The nanobody covered a stretch of β-strands and adjoining loops on a cytoplasmic protein from Neobacillus. The surface was rich in acidic side chains, with leucines, a threonine and several glycines among them and arginines to one side.

Target: MKKLEISGHAAIGGRVKAEEVRVKGILKVAKDCETEIFKAESQFIIGGLLNAEHIEIQIYGECTAKEIGCQTIKVKYESFHSSGGFEIKGLLTAETINIVLRFGSSKAEEIGGGKITVKRKKNSLFPFGKETGSLQTKVIEGDDIYLENTTADIVRGNKIKIGPGCIIGTVEYRTDFQQDPDSTVKTVSGTK

Starting nanobody: QVQLQESGGGLVQAGGSLRLSCAASGRTSSIKAMGWYRQAPGKERELVATIARNGFRRYADSVRGRFTIARDNAKNTVYLQMNSLNPEDTAVYYCNAGEGFSWYSQGDGYWGQGTQVTVSS

Here is the predicted structure of the unmutated complex.
């Protein structure tokens, strides 16, 4: 299959394998979804593994998967309508992870990668914009890690910068650690 | 705990190929990634390739395009296909099974005994 494009509501009882999947409506896949390009501008529920080379998600509602594996993933939230988030029941991994939080709460059990960037939208355009999105996970591991508005038990990596709004149990770094004063890190240790 | 059985090393001429395998047994439910590191005489152990349980792969720059890592989830086994080998690839190759996804997980990983790969000119 070259391209699967969903503009309405589709439910697929089996696996999906395509070169490109584009979701503009609601897609439910009972099992795994394997593609080169996965682009979602709305909601999806993947009952199994979402495996792709490149994933772009603009969240408008709920986006769930059991696990996600890819080379690049970019996630952002719709400015005015994001009351949902993403939920990955297990593992999110990619060489490059770029998440721009806006509203709602998102979670994954574990996040792993090469370069991991989680930022919040800084200059709110609305009176209530102080309520920004959040990410909750147990473990984040990567080479270069920057986090905002993230709660995690453990963050491990080579270069770690903890930005504002983070609540981290333990940071384990190899070469560089920086922490914004508007964050909480209970324990910090370097490695040799 | 977790035991790793490596195989597939040996002597090969430059330009040739070898395929390494590593099977994990025991309490494998906590393993999140498997892969290979290598150590040449007088050098530090370095990453070669890893694969996460969800299929995410990483390669050292020195082997990218020549080596391919693959996983058989049903057997908890990973394979390293090594093509276009050159003498600089000569090293002891160690299988690793980690409870984390990076080289920065401390104390939780399991290592195989190592297998020698020798590439002659």
């Amino acid at each position: 299959m070259k391209k699967l494009e969903i503009s309405g509501h589709a439910a697929i009882g089996g696996r999906v394998k395509a070169e490109e999947v584009r979701v503009k409506g609601i897609l439910k896949v009972a099992k795994d979804c394997e593609t080169e390009i996965f682009k979602a501008e709305s909601q999806f529920i993947i009952g199994g593994l979402l495996n792709a080379e490149h994933i772009e998600i603009q969240i408008y509602g709920e986006c769930t998967a059991k696990e996600i594996g890819c080379q690049t993933i970019k996630v952002k939230y719709e400015s005015f309508h994001s009351s949902g988030g993403f939920e990955i029941k297990g593992l999110l991994t990619a060489e490059t992870i770029n998440i721009v939080l806006r509203f709602g709460s998102s979670k994954a059990e574990e996040i792993g990668g090469g370069k991991i960037t989680v930022k919040r939208k800084k200059n709110s355009l609305f009176p209530f914009g102080k309520e920004t999105g959040s990410l909750q996970t147990k473990v984040i591991e990567g080479d270069d890690i920057y986090l905002e508005n993230t709660t995690a038990d453990i963050v491990r990596g080579n270069k770690i910068k903890i930005g504002p709004g983070c609540i981290i149990g333990t940071v384990e770094y190899r070469t560089d650690f920086q922490q914004d004063p508007d964050s909480t890190v209970k324990t910090v240790s370097g490695t040799k | 705990q977790v035991q790793l059985q490596e195989s597939g090393g040996g002597l090969v001429q430059a330009g040739g190929s070898l395929r390494l395998s590593c099977a994990a047994s025991g309490r494998t439910s906590s393993i999140k990634a498997m892969g290979w590191y290598r150590q040449a005489p007088g050098k530090e152990r370095e990453l070669v390739a890893t694969i996460a349980r969800n299929g995410f792969r990483r390669y050292a720059d020195s082997v990218r395009g020549r080596f391919t890592i693959a996983r058989d989830n049903a057997k908890n086994t990973v394979y390293l296909q090594m093509n276009s080998l050159n003498p600089e690839d000569t090293a002891v190759y160690y299988c690793n099974a980690g409870e984390g996804f990076s080289w920065y997980s401390q104390g939780d990983g399991y290592w195989g005994q190592g297998t020698q790969v020798t590439v002659s000119s």

All structures were predicted, and every binding outcome was calculated from them rather than measured. Numbering is sequential along each chain. Each mutant was compared with its parent, the best nanobody so far.

## Position 105

Serine 105, which grazed target Glu141, was changed to asparagine. Predicted binding was essentially unchanged, and serine was kept. Asparagine made the same marginal contact, suggesting that neither contributed much.

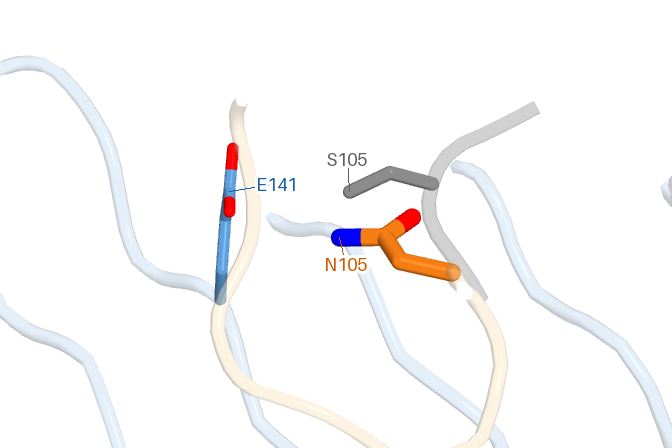
Serine 105 (old side chain, gray) to asparagine (new, orange), with target Glu141 (blue). Dashes in these pictures mark polar contacts in a single prediction; the text counts only contacts that most of the models share.

## Positions 53 and 58

Arginines 53 and 58 both went to asparagine. The former had made a salt bridge with target Glu67, the latter with Glu95 and Asp143. The calculation disfavored the mutant. No reliable pose emerged, probably because short, neutral amides could not replace those charge pairs.

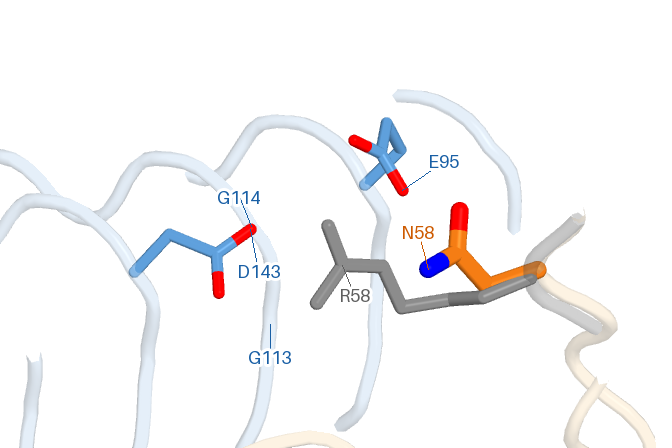
Arginine 58 to asparagine, laid onto the parent's pose near target Glu95 and Asp143.

## Positions 100 and 101

Glycine 100 to aspartate accompanied phenylalanine 101 to valine. The glycine had brushed target Glu141; the phenylalanine had rested on Leu91, Thr93 and Gly112, its backbone hydrogen-bonded to Glu141. Predicted binding was reduced. The pose was uncertain, but the acidic surface may have repelled aspartate, or valine may have been too short.

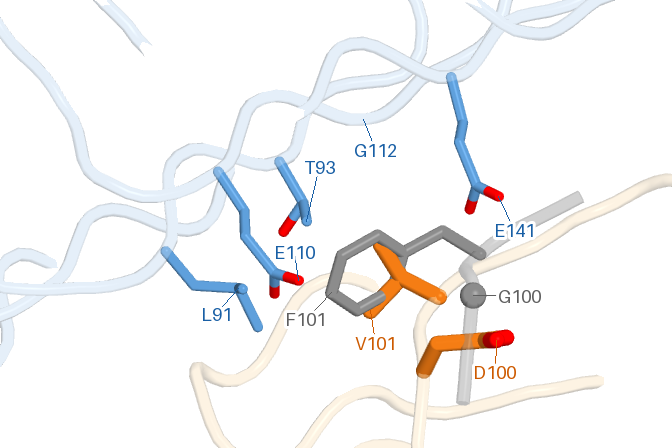
Glycine 100 to aspartate and phenylalanine 101 to valine, with target Leu91, Thr93 and Glu141.

## Positions 55 and 98

Glycine 55 was changed to tyrosine and glycine 98 to asparagine; neither had steadily touched the target. Favored by the calculation, this mutant became the parent. Its Tyr55 lay against target Leu49 and Asn51, while its Asn98 found no steady partner. Binder Asn54 shifted its packing from target Glu67 to Ile68 and Gly69, and binder Ser102 gained a backbone hydrogen bond to Glu141. The added ring plausibly helped, although neither replacement was tested alone.

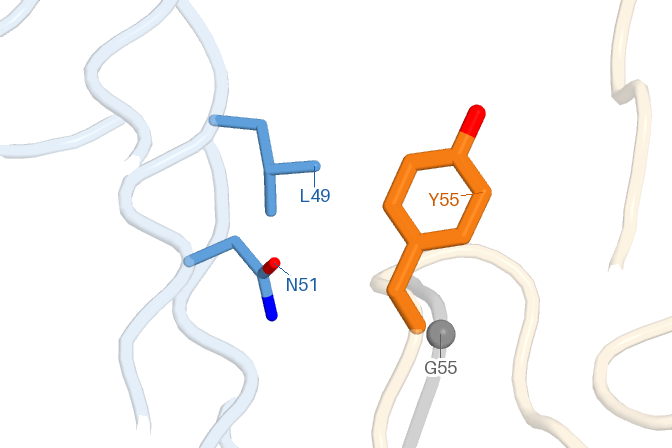
Glycine 55 to tyrosine, with target Leu49 and Asn51.

## Position 102

Serine 102, whose backbone bonded to target Glu141, went to asparagine. Predicted binding stayed about level, so the parent remained. Asparagine had no steady contact, suggesting that this bond mattered little here.

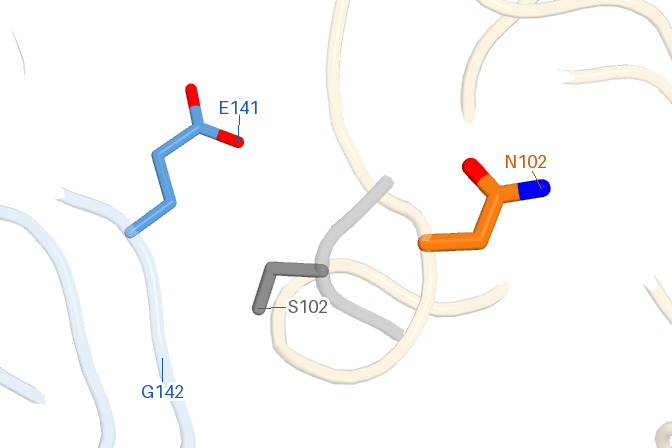
Serine 102 to asparagine, with target Glu141 and Gly142.

## Positions 56 and 58

Phenylalanine 56 and arginine 58 were both changed to leucine. The ring had covered target Thr93, Ala94 and Glu95, and the arginine had paired with Glu95 and Asp143. The replacements were predicted to destabilize the complex severely. The nanobody could not be placed reliably, perhaps for want of the flat ring, the charge or both.

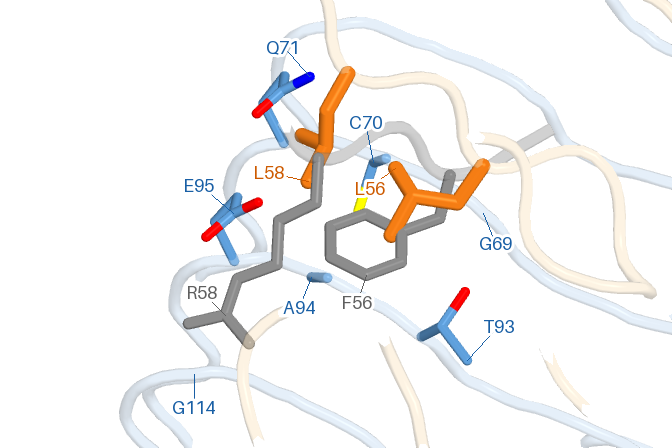
Phenylalanine 56 and arginine 58 to leucine, with target Thr93, Ala94 and Glu95.

## Positions 54 and 55

Asparagine 54 to lysine came with tyrosine 55 to arginine. The asparagine had hydrogen-bonded to target Thr93 and the Ile68 backbone; the tyrosine had touched Leu49 and Asn51. Predicted binding was greatly reduced, and the pose was unresolved. Even on an acidic surface, added positive charge apparently could not substitute for fit.

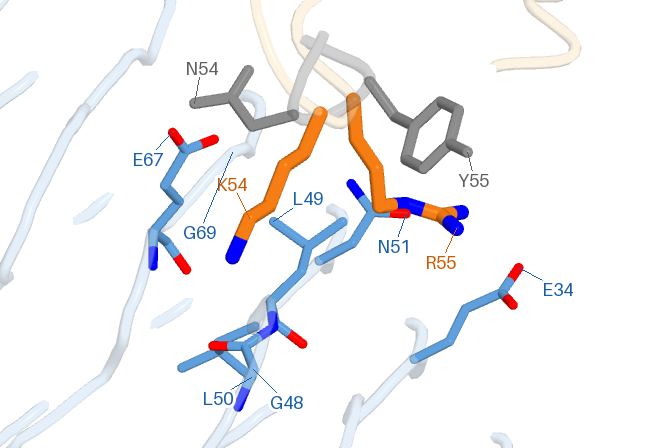
Asparagine 54 to lysine and tyrosine 55 to arginine, laid onto the parent's pose near target Leu49, Asn51 and Glu67.

## Positions 54 and 104

Asparagine 54, the partner of target Ile68 and Thr93, went to valine, and tyrosine 104, which lay against target Asp143, Asn158 and Arg174, to lysine. The calculation strongly disfavored the pair and gave no dependable pose. Valine's inability to form side-chain hydrogen bonds or the loss of the ring could have been responsible.

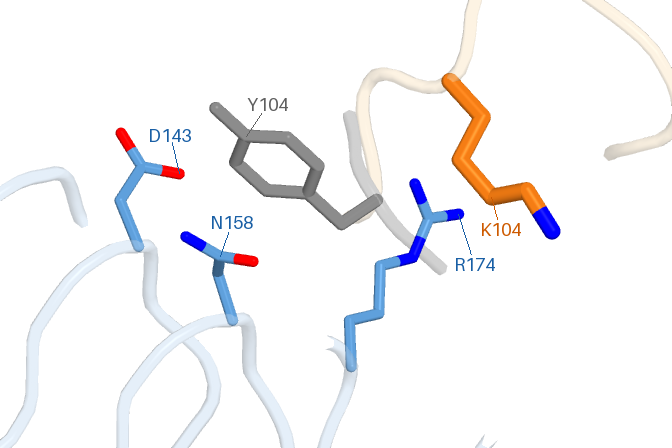
Tyrosine 104 to lysine, laid onto the parent's pose near target Asp143, Asn158 and Arg174.

## Position 101

Phenylalanine 101, now resting on target Leu91, Thr93 and Glu110, was changed to leucine. Predicted binding was greatly improved, and the mutant became the parent. Leucine kept those contacts and added a backbone hydrogen bond to Glu110. Binder Lys32 gained a salt bridge to target Glu109, and binder Trp103 and Tyr104 gained contacts with Glu141, although binder Arg53 and Asn54 lost some packing. Smaller than phenylalanine but longer than valine, leucine may have let the CDR3 loop settle closer while still covering the patch.

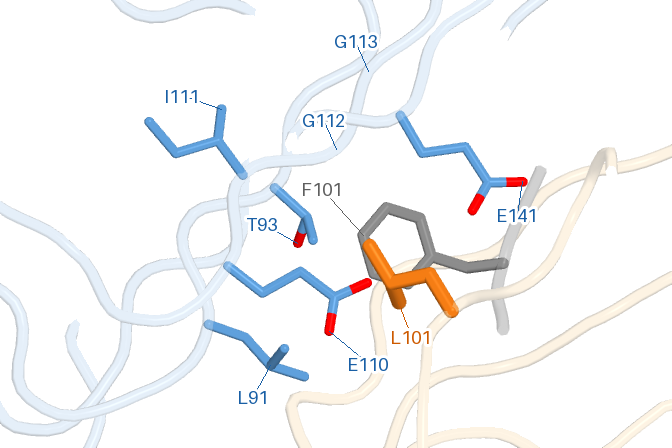
Phenylalanine 101 to leucine, with target Leu91, Thr93 and Glu110.

## Positions 32 and 104

Lysine 32 went to arginine and tyrosine 104 to aspartate. The lysine had touched target Leu91 and bridged Glu109 and Glu110; the tyrosine had spanned Glu141 to Asp143, Arg156 to Asn158, and Arg174. This mutant was heavily disfavored by the calculation. Its arginine kept only the Glu110 bridge, and its aspartate met only Arg174. A new salt bridge there seemingly could not repay the lost contacts.

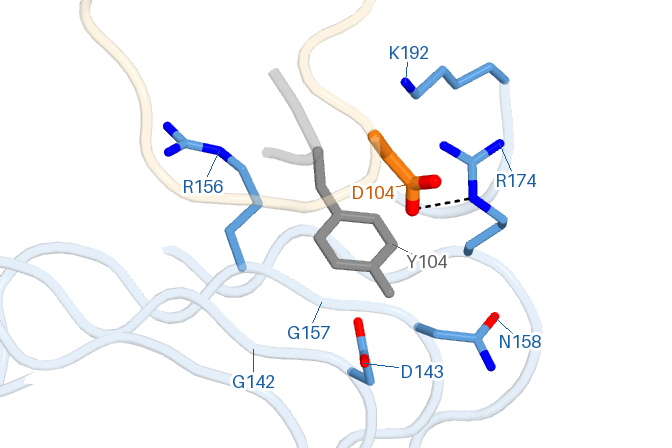
Tyrosine 104 to aspartate, with target Asp143, Arg156 and Arg174.

## Position 103

Tryptophan 103, which covered target Gly112, Gly113 and Glu141, was changed to glutamine. The replacement was predicted to destabilize the complex. Glutamine made only a backbone hydrogen bond to target Arg174, though CDR2 gained some packing. Glycines leave their backbone exposed, which probably suited the broad indole better.

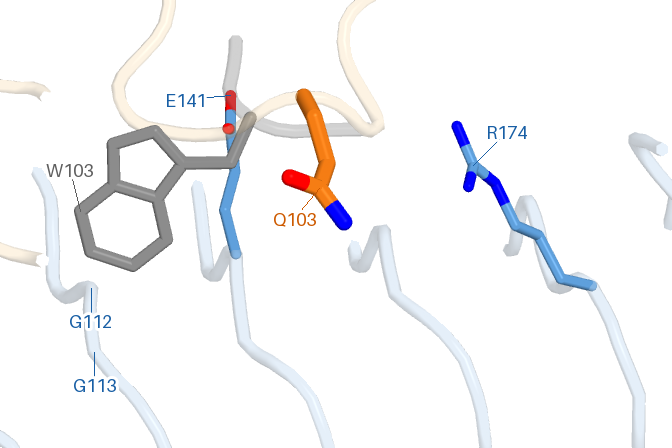
Tryptophan 103 to glutamine, with target Gly112, Gly113, Glu141 and Arg174.

## Positions 55 and 102

Tyrosine 55, on target Leu49, went to aspartate, and serine 102, backbone-bonded to target Glu141, to arginine. Predicted binding was sharply reduced. The aspartate merely skimmed target Asn51, and the arginine approached target Arg156. Lost packing and charge repulsion were both plausible causes.

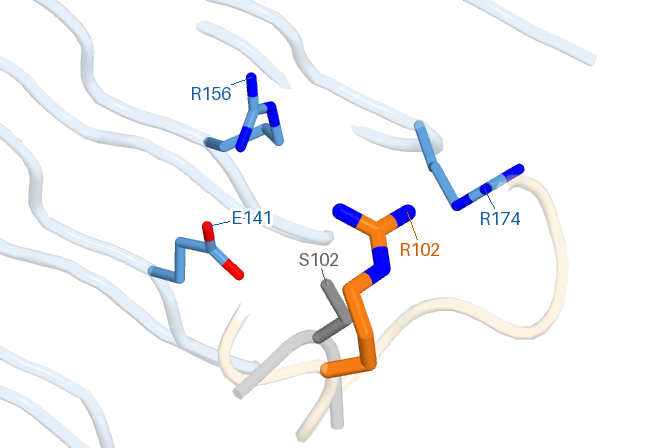
Serine 102 to arginine, with the parent laid onto the new pose near target Glu141, Arg156 and Arg174.

## Position 53

Arginine 53, which lay along target Glu67 and paired with its charge, was changed to histidine. This alone was predicted to destabilize the complex greatly. No convincing pose remained. Like asparagine earlier, the shorter, mostly neutral histidine probably could not sustain the salt bridge.

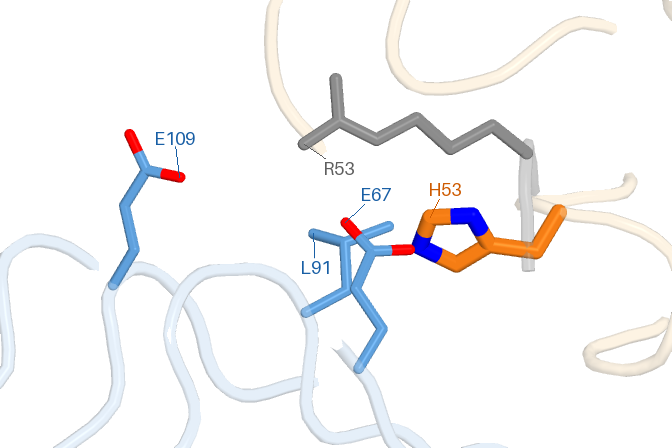
Arginine 53 to histidine, laid onto the parent's pose near target Glu67, Leu91 and Glu109.

## Positions 102 and 104

Serine 102 to threonine was combined with tyrosine 104 to serine. Both had bonded to target Glu141 through their backbones, and the tyrosine had also hydrogen-bonded to Asp143 and packed widely. The calculation strongly disfavored the mutant, leaving its placement uncertain. Loss of the ring was a likely cause, though threonine may have contributed.

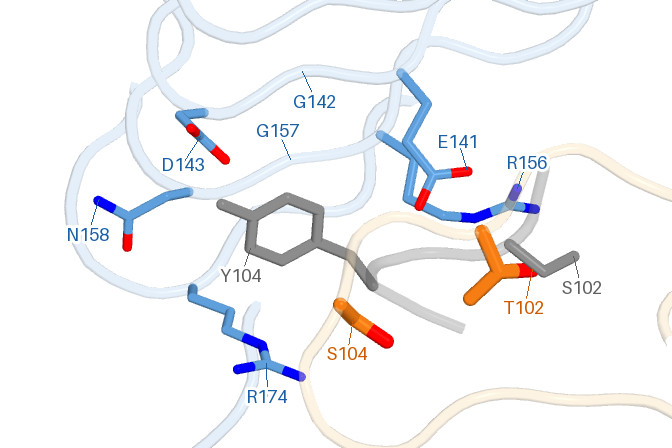
Serine 102 to threonine and tyrosine 104 to serine, laid onto the parent's pose near target Glu141, Asp143 and Arg174.

## Positions 101 and 102

Leucine 101, on target Leu91, Thr93 and Glu110, went to asparagine, and serine 102, beside target Glu141, to lysine. Predicted binding was much reduced, with no trustworthy pose. A polar amide may have suited the patch poorly, or target Arg156 may have repelled the lysine.

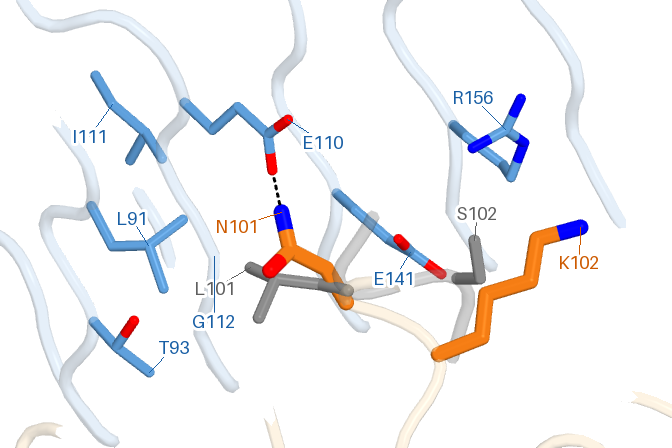
Leucine 101 to asparagine and serine 102 to lysine, with target Leu91, Glu110, Glu141 and Arg156.

## What the predictions favored

The best design carried glycine 55 to tyrosine, glycine 98 to asparagine and phenylalanine 101 to leucine. Its predicted binding was greatly improved over the start, and its interface was modelled with moderate confidence.

Final nanobody: QVQLQESGGGLVQAGGSLRLSCAASGRTSSIKAMGWYRQAPGKERELVATIARNYFRRYADSVRGRFTIARDNAKNTVYLQMNSLNPEDTAVYYCNANEGLSWYSQGDGYWGQGTQVTVSS

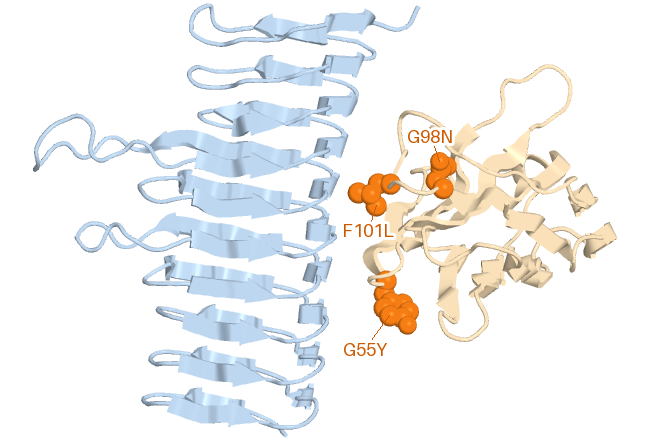
The final complex, with the target pale blue, the binder pale orange and the replaced side chains as orange spheres.

The predictions favored long, positive side chains at binder positions 32, 53 and 58, facing target carboxylates, and a small hydrogen-bonding amide at 54. They preferred a medium-sized hydrophobic residue at 101 and aromatic rings at 55, 56, 103 and 104. Single replacements supported the binder's Arg53, Leu101 and Trp103; the other preferences rested on contacts and paired replacements. Binder positions 102 and 105 tolerated asparagine. The calculations argued against shortening the arginines, removing those rings, or placing like charges together, as with a basic residue at 102 near target Arg156.